Researcher: The target is transcription factor Pcc1 from Mortierellaceae: MAAATTATTTSALSERLTLQIPFPSARLAKIAADVLDVDKDLKPEVSQRLISTQDNILTLDFQTTTLKLLRTVVNSSMEMIQMVVNTMGTFDTEAEA

The starting nanobody, numbered sequentially along its chain, is: QVQLQESGGGLVQAGGSLRLSCAVSGIIFSLNAMYWYRQAPGKQRELVAIINKGGYAAYADSAKGRFTISRDNTKNTVYLQMDNLKPEDTAVYYCNAEAGDVDYWGQGTQVTVSS

The two are predicted to dock like this:
Amino acid sequence: MAAATTATTTSALSERLTLQIPFPSARLAKIAADVLDVDKDLKPEVSQRLISTQDNILTLDFQTTTLKLLRTVVNSSMEMIQMVVNTMGTFDTEAEA
Amino acid sequence: QVQLQESGGGLVQAGGSLRLSCAVSGIIFSLNAMYWYRQAPGKQRELVAIINKGGYAAYADSAKGRFTISRDNTKNTVYLQMDNLKPEDTAVYYCNAEAGDVDYWGQGTQVTVSS
Repeated sequence: MAAATTATTTSALSERLTLQIPFPSARLAKIAADVLDVDKDLKPEVSQRLISTQDNILTLDFQTTTLKLLRTVVNSSMEMIQMVVNTMGTFDTEAEA
Repeated sequence: QVQLQESGGGLVQAGGSLRLSCAVSGIIFSLNAMYWYRQAPGKQRELVAIINKGGYAAYADSAKGRFTISRDNTKNTVYLQMDNLKPEDTAVYYCNAEAGDVDYWGQGTQVTVSS
């Protein structure tokens, strides 16, 4: 019995960038990853963002169909990361002492 | 009027380094993301690196680990440090800014990497 084997090709996700951000600790990197993961993109045919951590390094891998969309999604994530880092800097350095 | 002027290109042997600069005027530099693109002969222009106003940077796979984008808001200048250059890095390199939904481009600087 042949199942329907046709998968929609998405080879058009040809535009890629990687963002890597070192955090003061692995804990803080994971918190930032969890915050970013709340804002998911539900249009996988045109944009994908993969979030991972390794030790204290947060990595976001972006793939999109166009350069314009790539710029948009990367810049949006950078702004969000900046807000998270600013919040952590104000709060965490005082609390961790 | 917005002006972007690249410099620092030239001929270099494989494994060498170059530092590109892009001086920017006519926009509020500190409020804008800056971009480096490149275009090799016969190929489409590709995005190499982004740096946002806060200094975060993202890189294409071809540039990761070898290139570093940076900015100096006191000099209204964005940089691309290129290390361990390869012949496939040969291209015209352009800096770019978007302000008011308009893309502004420099004239480009030639980078040629000989084997």

Modeller: Every structure and binding outcome here is a computational prediction, not a measurement.

Researcher: Should N52L, in the binder's CDR2, be considered a gain-of-binding mutant?

Modeller: No, it is predicted to lose binding heavily. Asn52 rests against the target's helical Met78, whereas the leucine mutant cannot be placed reliably. A hydrophobic neighbour might seem to suit methionine, but this site may need asparagine's compact, polar shape.

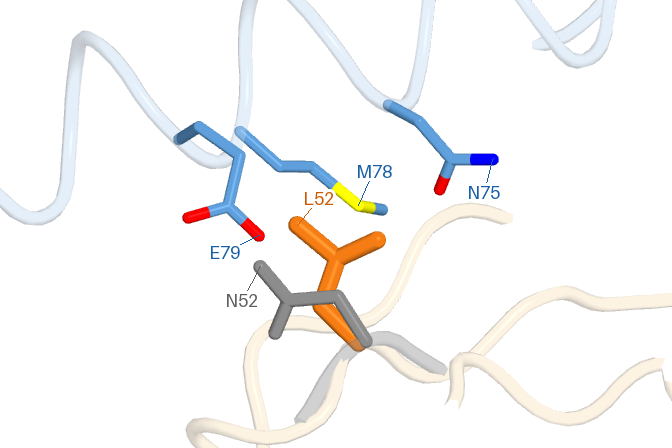
N52L overlaid on the baseline pose near target Asn75, Met78 and Glu79, with the old side chain gray, the new one orange and target residues blue. Each close-up shows one of several predicted models, with close polar atoms joined by dashes; the text follows the consensus of the predictions, so the two can differ.

Researcher: What is the net effect of Y35Q in CDR1 together with Y59W in CDR2?

Modeller: A large predicted loss. Gln35 still lies against the target's Arg71 but lacks the tyrosine's hydrogen bond to Asn75. Trp59 gives up a backbone hydrogen bond to the target's Thr18, and binder Lys64 stops leaning on that threonine. Either substitution could be responsible.

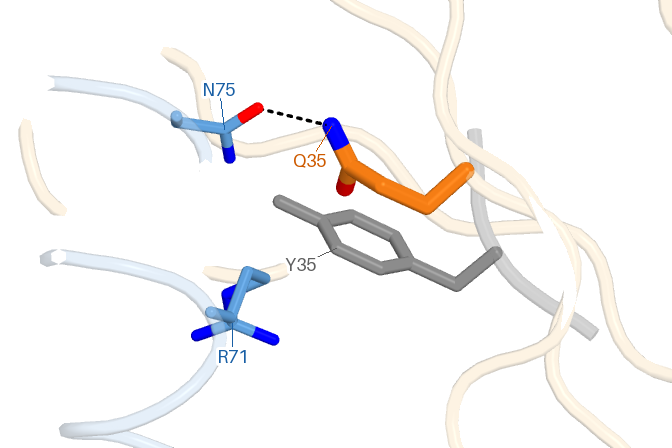
Y35Q beside target Arg71 and Asn75.

Researcher: Does E98D, in CDR3, compromise recognition of the target?

Modeller: Yes, modelled recognition is badly compromised. Aspartate is one carbon shorter than glutamate, yet both form a salt bridge with the target's Arg71, so the contacts leave the loss unexplained.

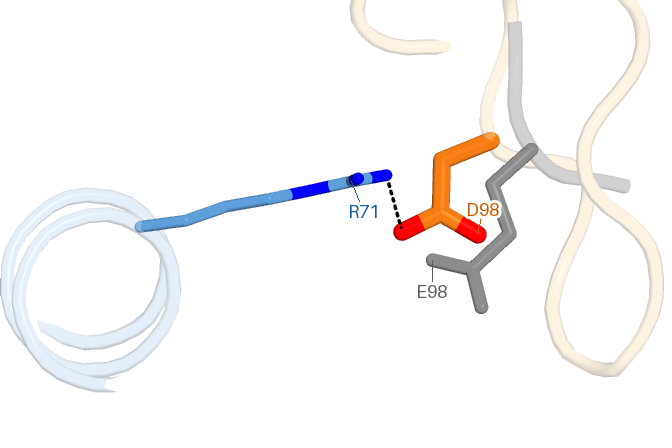
E98D and target Arg71, with the old binder overlaid on the new pose.

Researcher: How would you classify the effect of Y56F in CDR2 plus E98M?

Modeller: Predicted binding is greatly decreased. Tyr56 nestles among the target's Ile21, Met78, Ile81 and Gln82; in a shifted pose, Phe56 meets Ile21, Phe23 and Val85. Met98 touches Arg71 without a salt bridge. Binder Asn52 gains a hydrogen bond to Met78's backbone, but contacts with the target strand at Leu17 and Thr18 are lost. The blame cannot be divided between the substitutions.

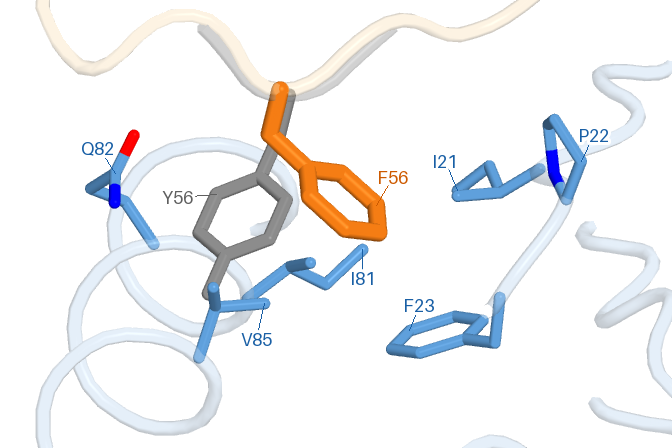
Y56F near target Ile21, Phe23, Ile81, Gln82 and Val85, with the old binder overlaid on the new pose.

Researcher: Is Y35E a gain-of-binding mutant?

Modeller: Yes, it is predicted to gain binding, and it becomes the baseline. Glu35 forgoes the hydrogen bond to the target's Asn75, but keeps lying along Arg71 and adds a salt bridge to it. Pairing with that positive charge seems to be worth more than the neutral bond.

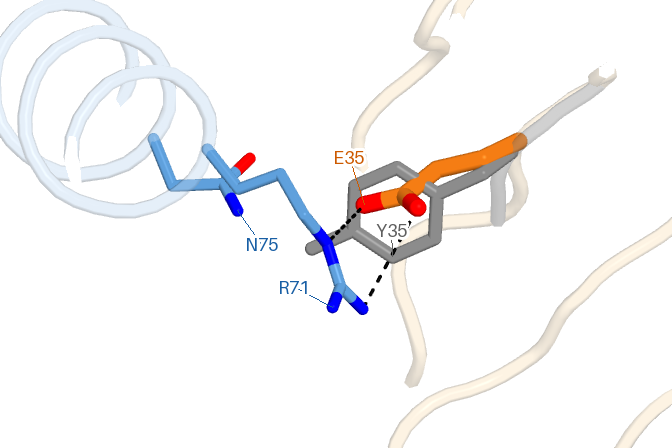
Y35E beside target Arg71 and Asn75.

Researcher: What is the net effect of Y59W alone on this baseline?

Modeller: A large loss in computed binding. Trp59 keeps the backbone bond to the target's Thr18 and reaches Gln20. However, binder Lys64 no longer rests on Thr18, and binder Asn96 loses its hydrogen bond to Arg71. The bulkier ring may disturb how the nanobody sits.

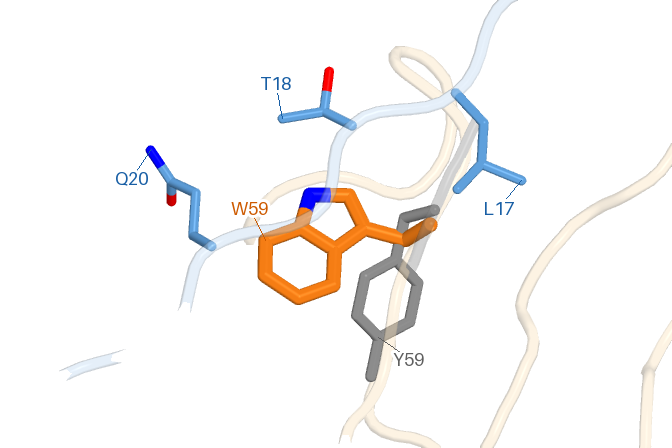
Y59W near target Leu17, Thr18 and Gln20.

Researcher: Does Y59F compromise recognition?

Modeller: No, predicted recognition is essentially unaffected, and the baseline stays. Phe59 makes the same backbone bond to the target's Thr18, so the tyrosine hydroxyl appears dispensable.

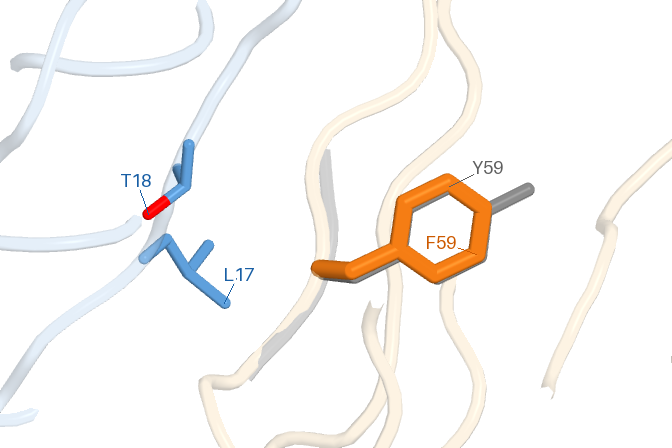
Y59F near target Leu17 and Thr18.

Researcher: With A58L, in CDR2, is binding increased, decreased or unchanged?

Modeller: Sharply decreased, by prediction. Ala58 fits against Leu17 and Leu19 of the target strand, and with leucine no trustworthy complex emerges. There is probably room for a methyl group but not for a larger, branched side chain.

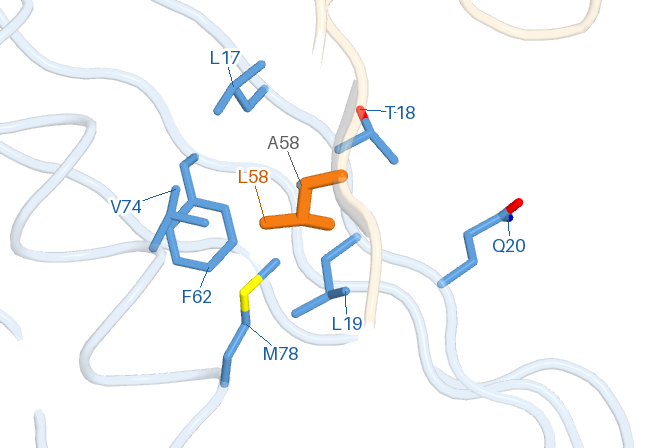
A58L overlaid on the baseline pose near target Leu17, Leu19, Phe62, Val74 and Met78.

Researcher: Should Y56G with Y59F count as a gain of binding?

Modeller: No, a severe loss is expected, with no dependable binding position. Y59F alone is neutral, which points to Y56G. Glycine removes the ring that spans the target's strand at Ile21 and its helix at Met78, Ile81 and Gln82, presumably leaving that largely hydrophobic patch uncovered.

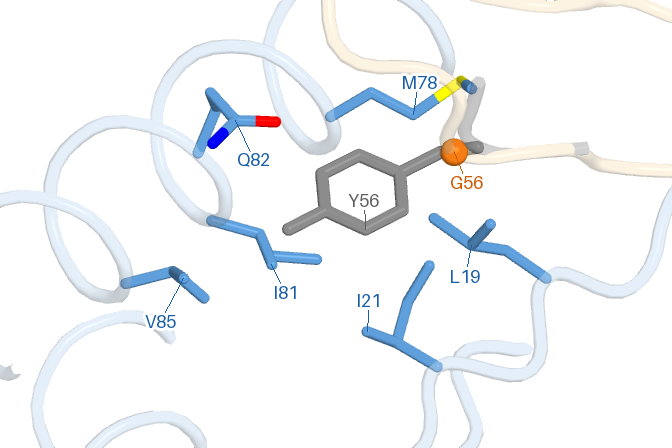
Y56G near target Ile21, Met78, Ile81 and Gln82.

Researcher: What is the net effect of combining Y56F and A58L?

Modeller: A large predicted loss. The old contacts, Tyr56 across strand and helix and Ala58 against the target's leucines, give way to an uncertain placement. A58L does that by itself, so this says little about Phe56.

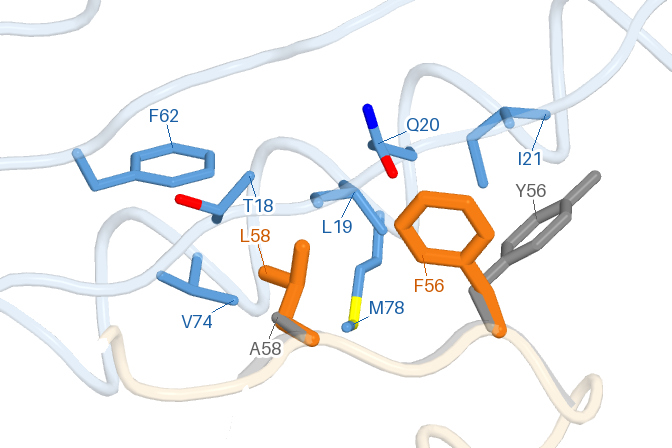
Y56F and A58L overlaid on the baseline pose near target Leu19, Ile21, Val74 and Met78.

Researcher: Does A33P in CDR1, together with E98M, compromise recognition?

Modeller: No, predicted recognition improves, and both substitutions join the baseline. Ala33 only grazes the target's Asn75, whereas Pro33 sits against it and may stiffen the loop. Met98 trades the salt bridge for side-chain packing along Arg71, which binder Glu35 can still pair with. Neither substitution is isolated, but position 98 evidently need not be acidic in this setting.

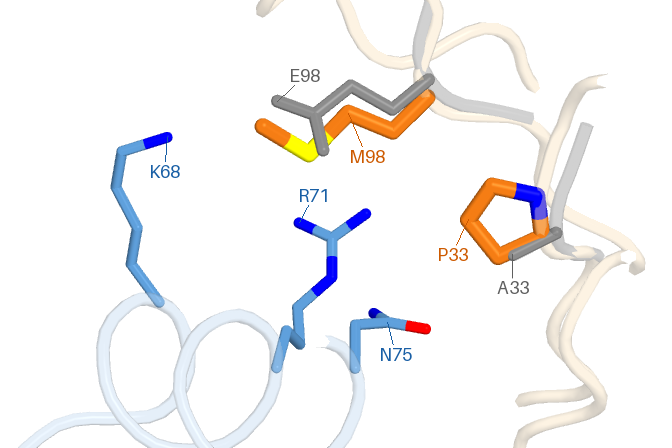
A33P and E98M near target Lys68, Arg71 and Asn75.

Researcher: How would you classify Y59Q?

Modeller: Computed binding is greatly decreased. The backbone bond to the target's Thr18 survives, but binder Lys64 loses both its hydrogen bond and its packing there. Since phenylalanine is tolerated and tryptophan is not, a ring of tyrosine's size may help hold Lys64 in place.

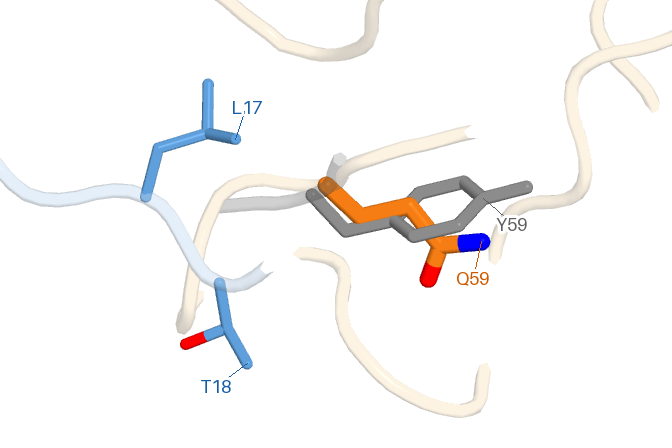
Y59Q near target Leu17 and Thr18.

Researcher: Is E35D with Y56G a gain-of-binding mutant?

Modeller: No, it is predicted to bind far more weakly. Asp35 keeps the salt bridge to the target's Arg71 but no longer lies along it, and Gly56 merely brushes Met78. Binder Asp61 also loses its salt bridge to Arg16, and Lys64 its hydrogen bond to Thr18. The missing ring is a likely cause, though the shorter acid may contribute.

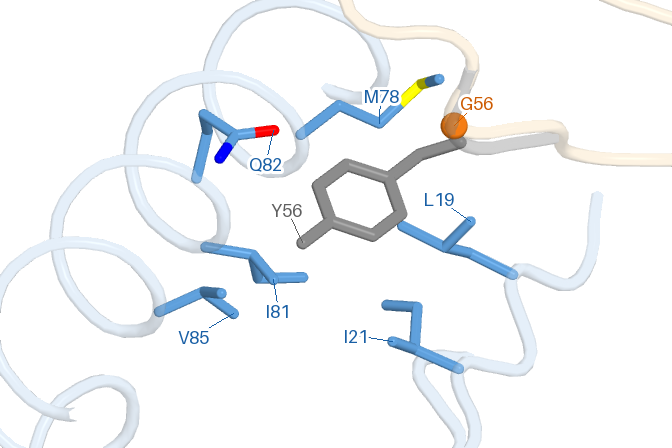
Y56G near target Leu19, Ile21, Met78, Ile81, Gln82 and Val85.

Researcher: What is the net effect of E35Y, which restores the tyrosine?

Modeller: A net loss in predicted binding. Tyr35 recovers the hydrogen bond to the target's Asn75 and still touches Arg71, but the salt bridge goes. This supports the inference that a negative charge suits position 35, so glutamate stays.

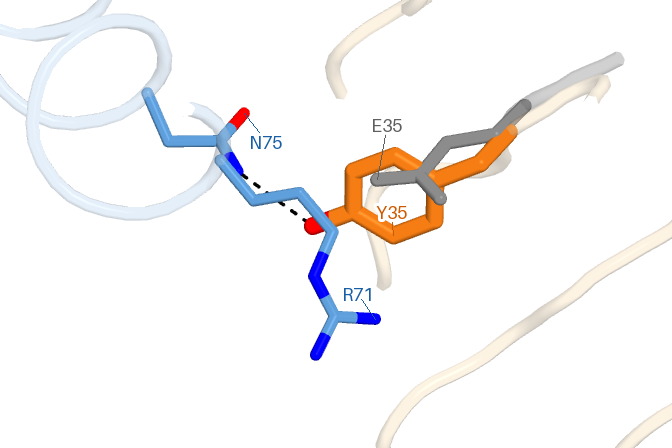
E35Y beside target Arg71 and Asn75.

Researcher: Does L31R, in CDR1, compromise recognition?

Modeller: No, modelled recognition is about the same, and the baseline keeps its leucine. Neither side chain makes lasting contact with the target, which probably explains why the added charge matters so little.

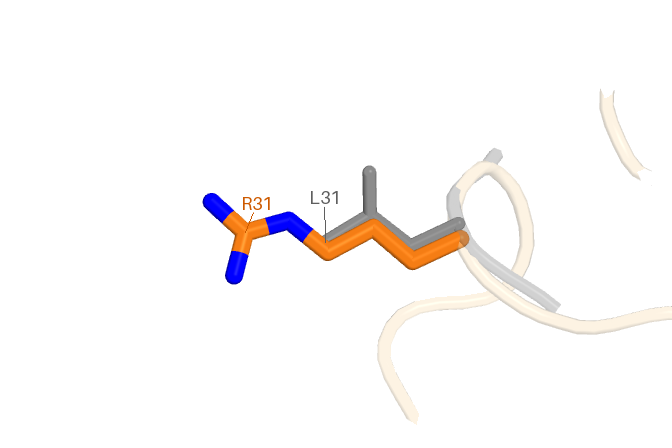
L31R, with no target residue close enough to be drawn.

Researcher: And with L31R plus G54N in CDR2, is binding increased, decreased or unchanged?

Modeller: Increased, by prediction, and both are carried forward. Arg31 still has no steady partner. Gly54 scarcely reaches the target's Gln82, whereas Asn54 settles against it, and binder Tyr56 gains a hydrogen bond to the same glutamine. As L31R alone is neutral, G54N is the likely source, though it is never assessed on its own.

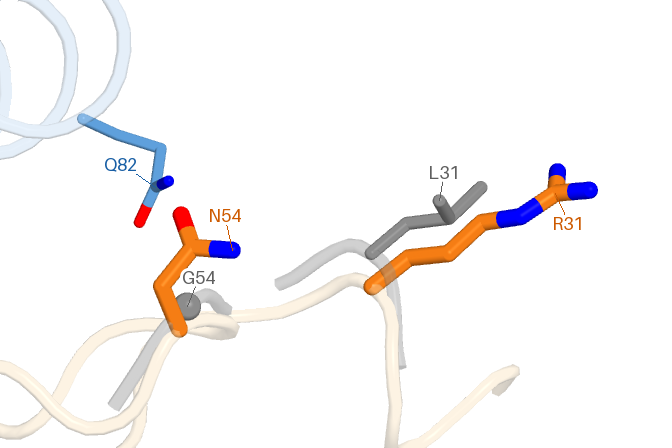
G54N and L31R, with target Gln82.

Researcher: Which design is best overall?

Modeller: That last mutant, carrying L31R, A33P, Y35E, G54N and E98M. It has a confidently modelled interface and is predicted to bind far better than the starting nanobody.

Its sequence is: QVQLQESGGGLVQAGGSLRLSCAVSGIIFSRNPMEWYRQAPGKQRELVAIINKNGYAAYADSAKGRFTISRDNTKNTVYLQMDNLKPEDTAVYYCNAMAGDVDYWGQGTQVTVSS

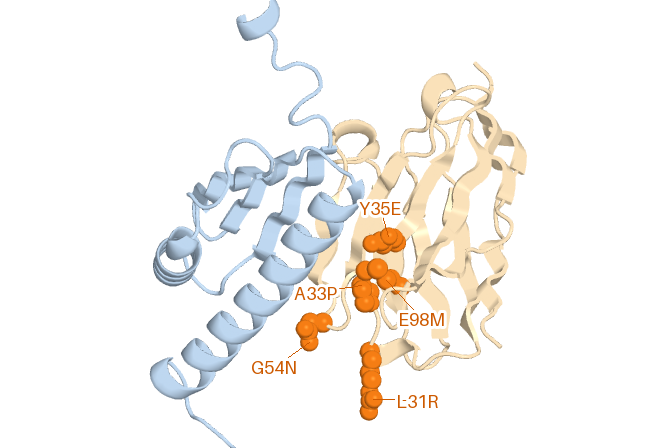
The whole final complex, with the target pale blue, the binder pale orange and side chains that differ from the start as orange spheres.

Researcher: What does this target want from a binder?

Modeller: The predictions favor surrounding the target's Arg71 with both charge and packing. Glutamate is preferred at binder position 35, joined by a salt bridge from Asp103 and hydrogen bonds from Tyr37 and Asn96. Methionine at 98 is favored when accompanied by proline at 33, which meets the target's Asn75.

Further along the target helix, they favor keeping Asn52 against Met78, placing asparagine at 54 beside Gln82, and retaining Tyr56 to cover the hydrophobic patch and hydrogen-bond to Gln82. Binder Lys53 pairs with the target's Glu79.

Along the target strand, they favor a small residue at binder position 58 and tyrosine or phenylalanine at 59, whose backbone bonds to Thr18. Binder Leu47 and Ile50 cover Leu17, while Asp61 and Lys64 engage Arg16 and Thr18.

They disfavor leucine at 52 or 58, tryptophan or glutamine at 59, aspartate at 98 and, judging from paired substitutions, glycine at 56. Keeping a salt bridge or backbone bond is not enough: the size and shape of the side chain seem to matter too.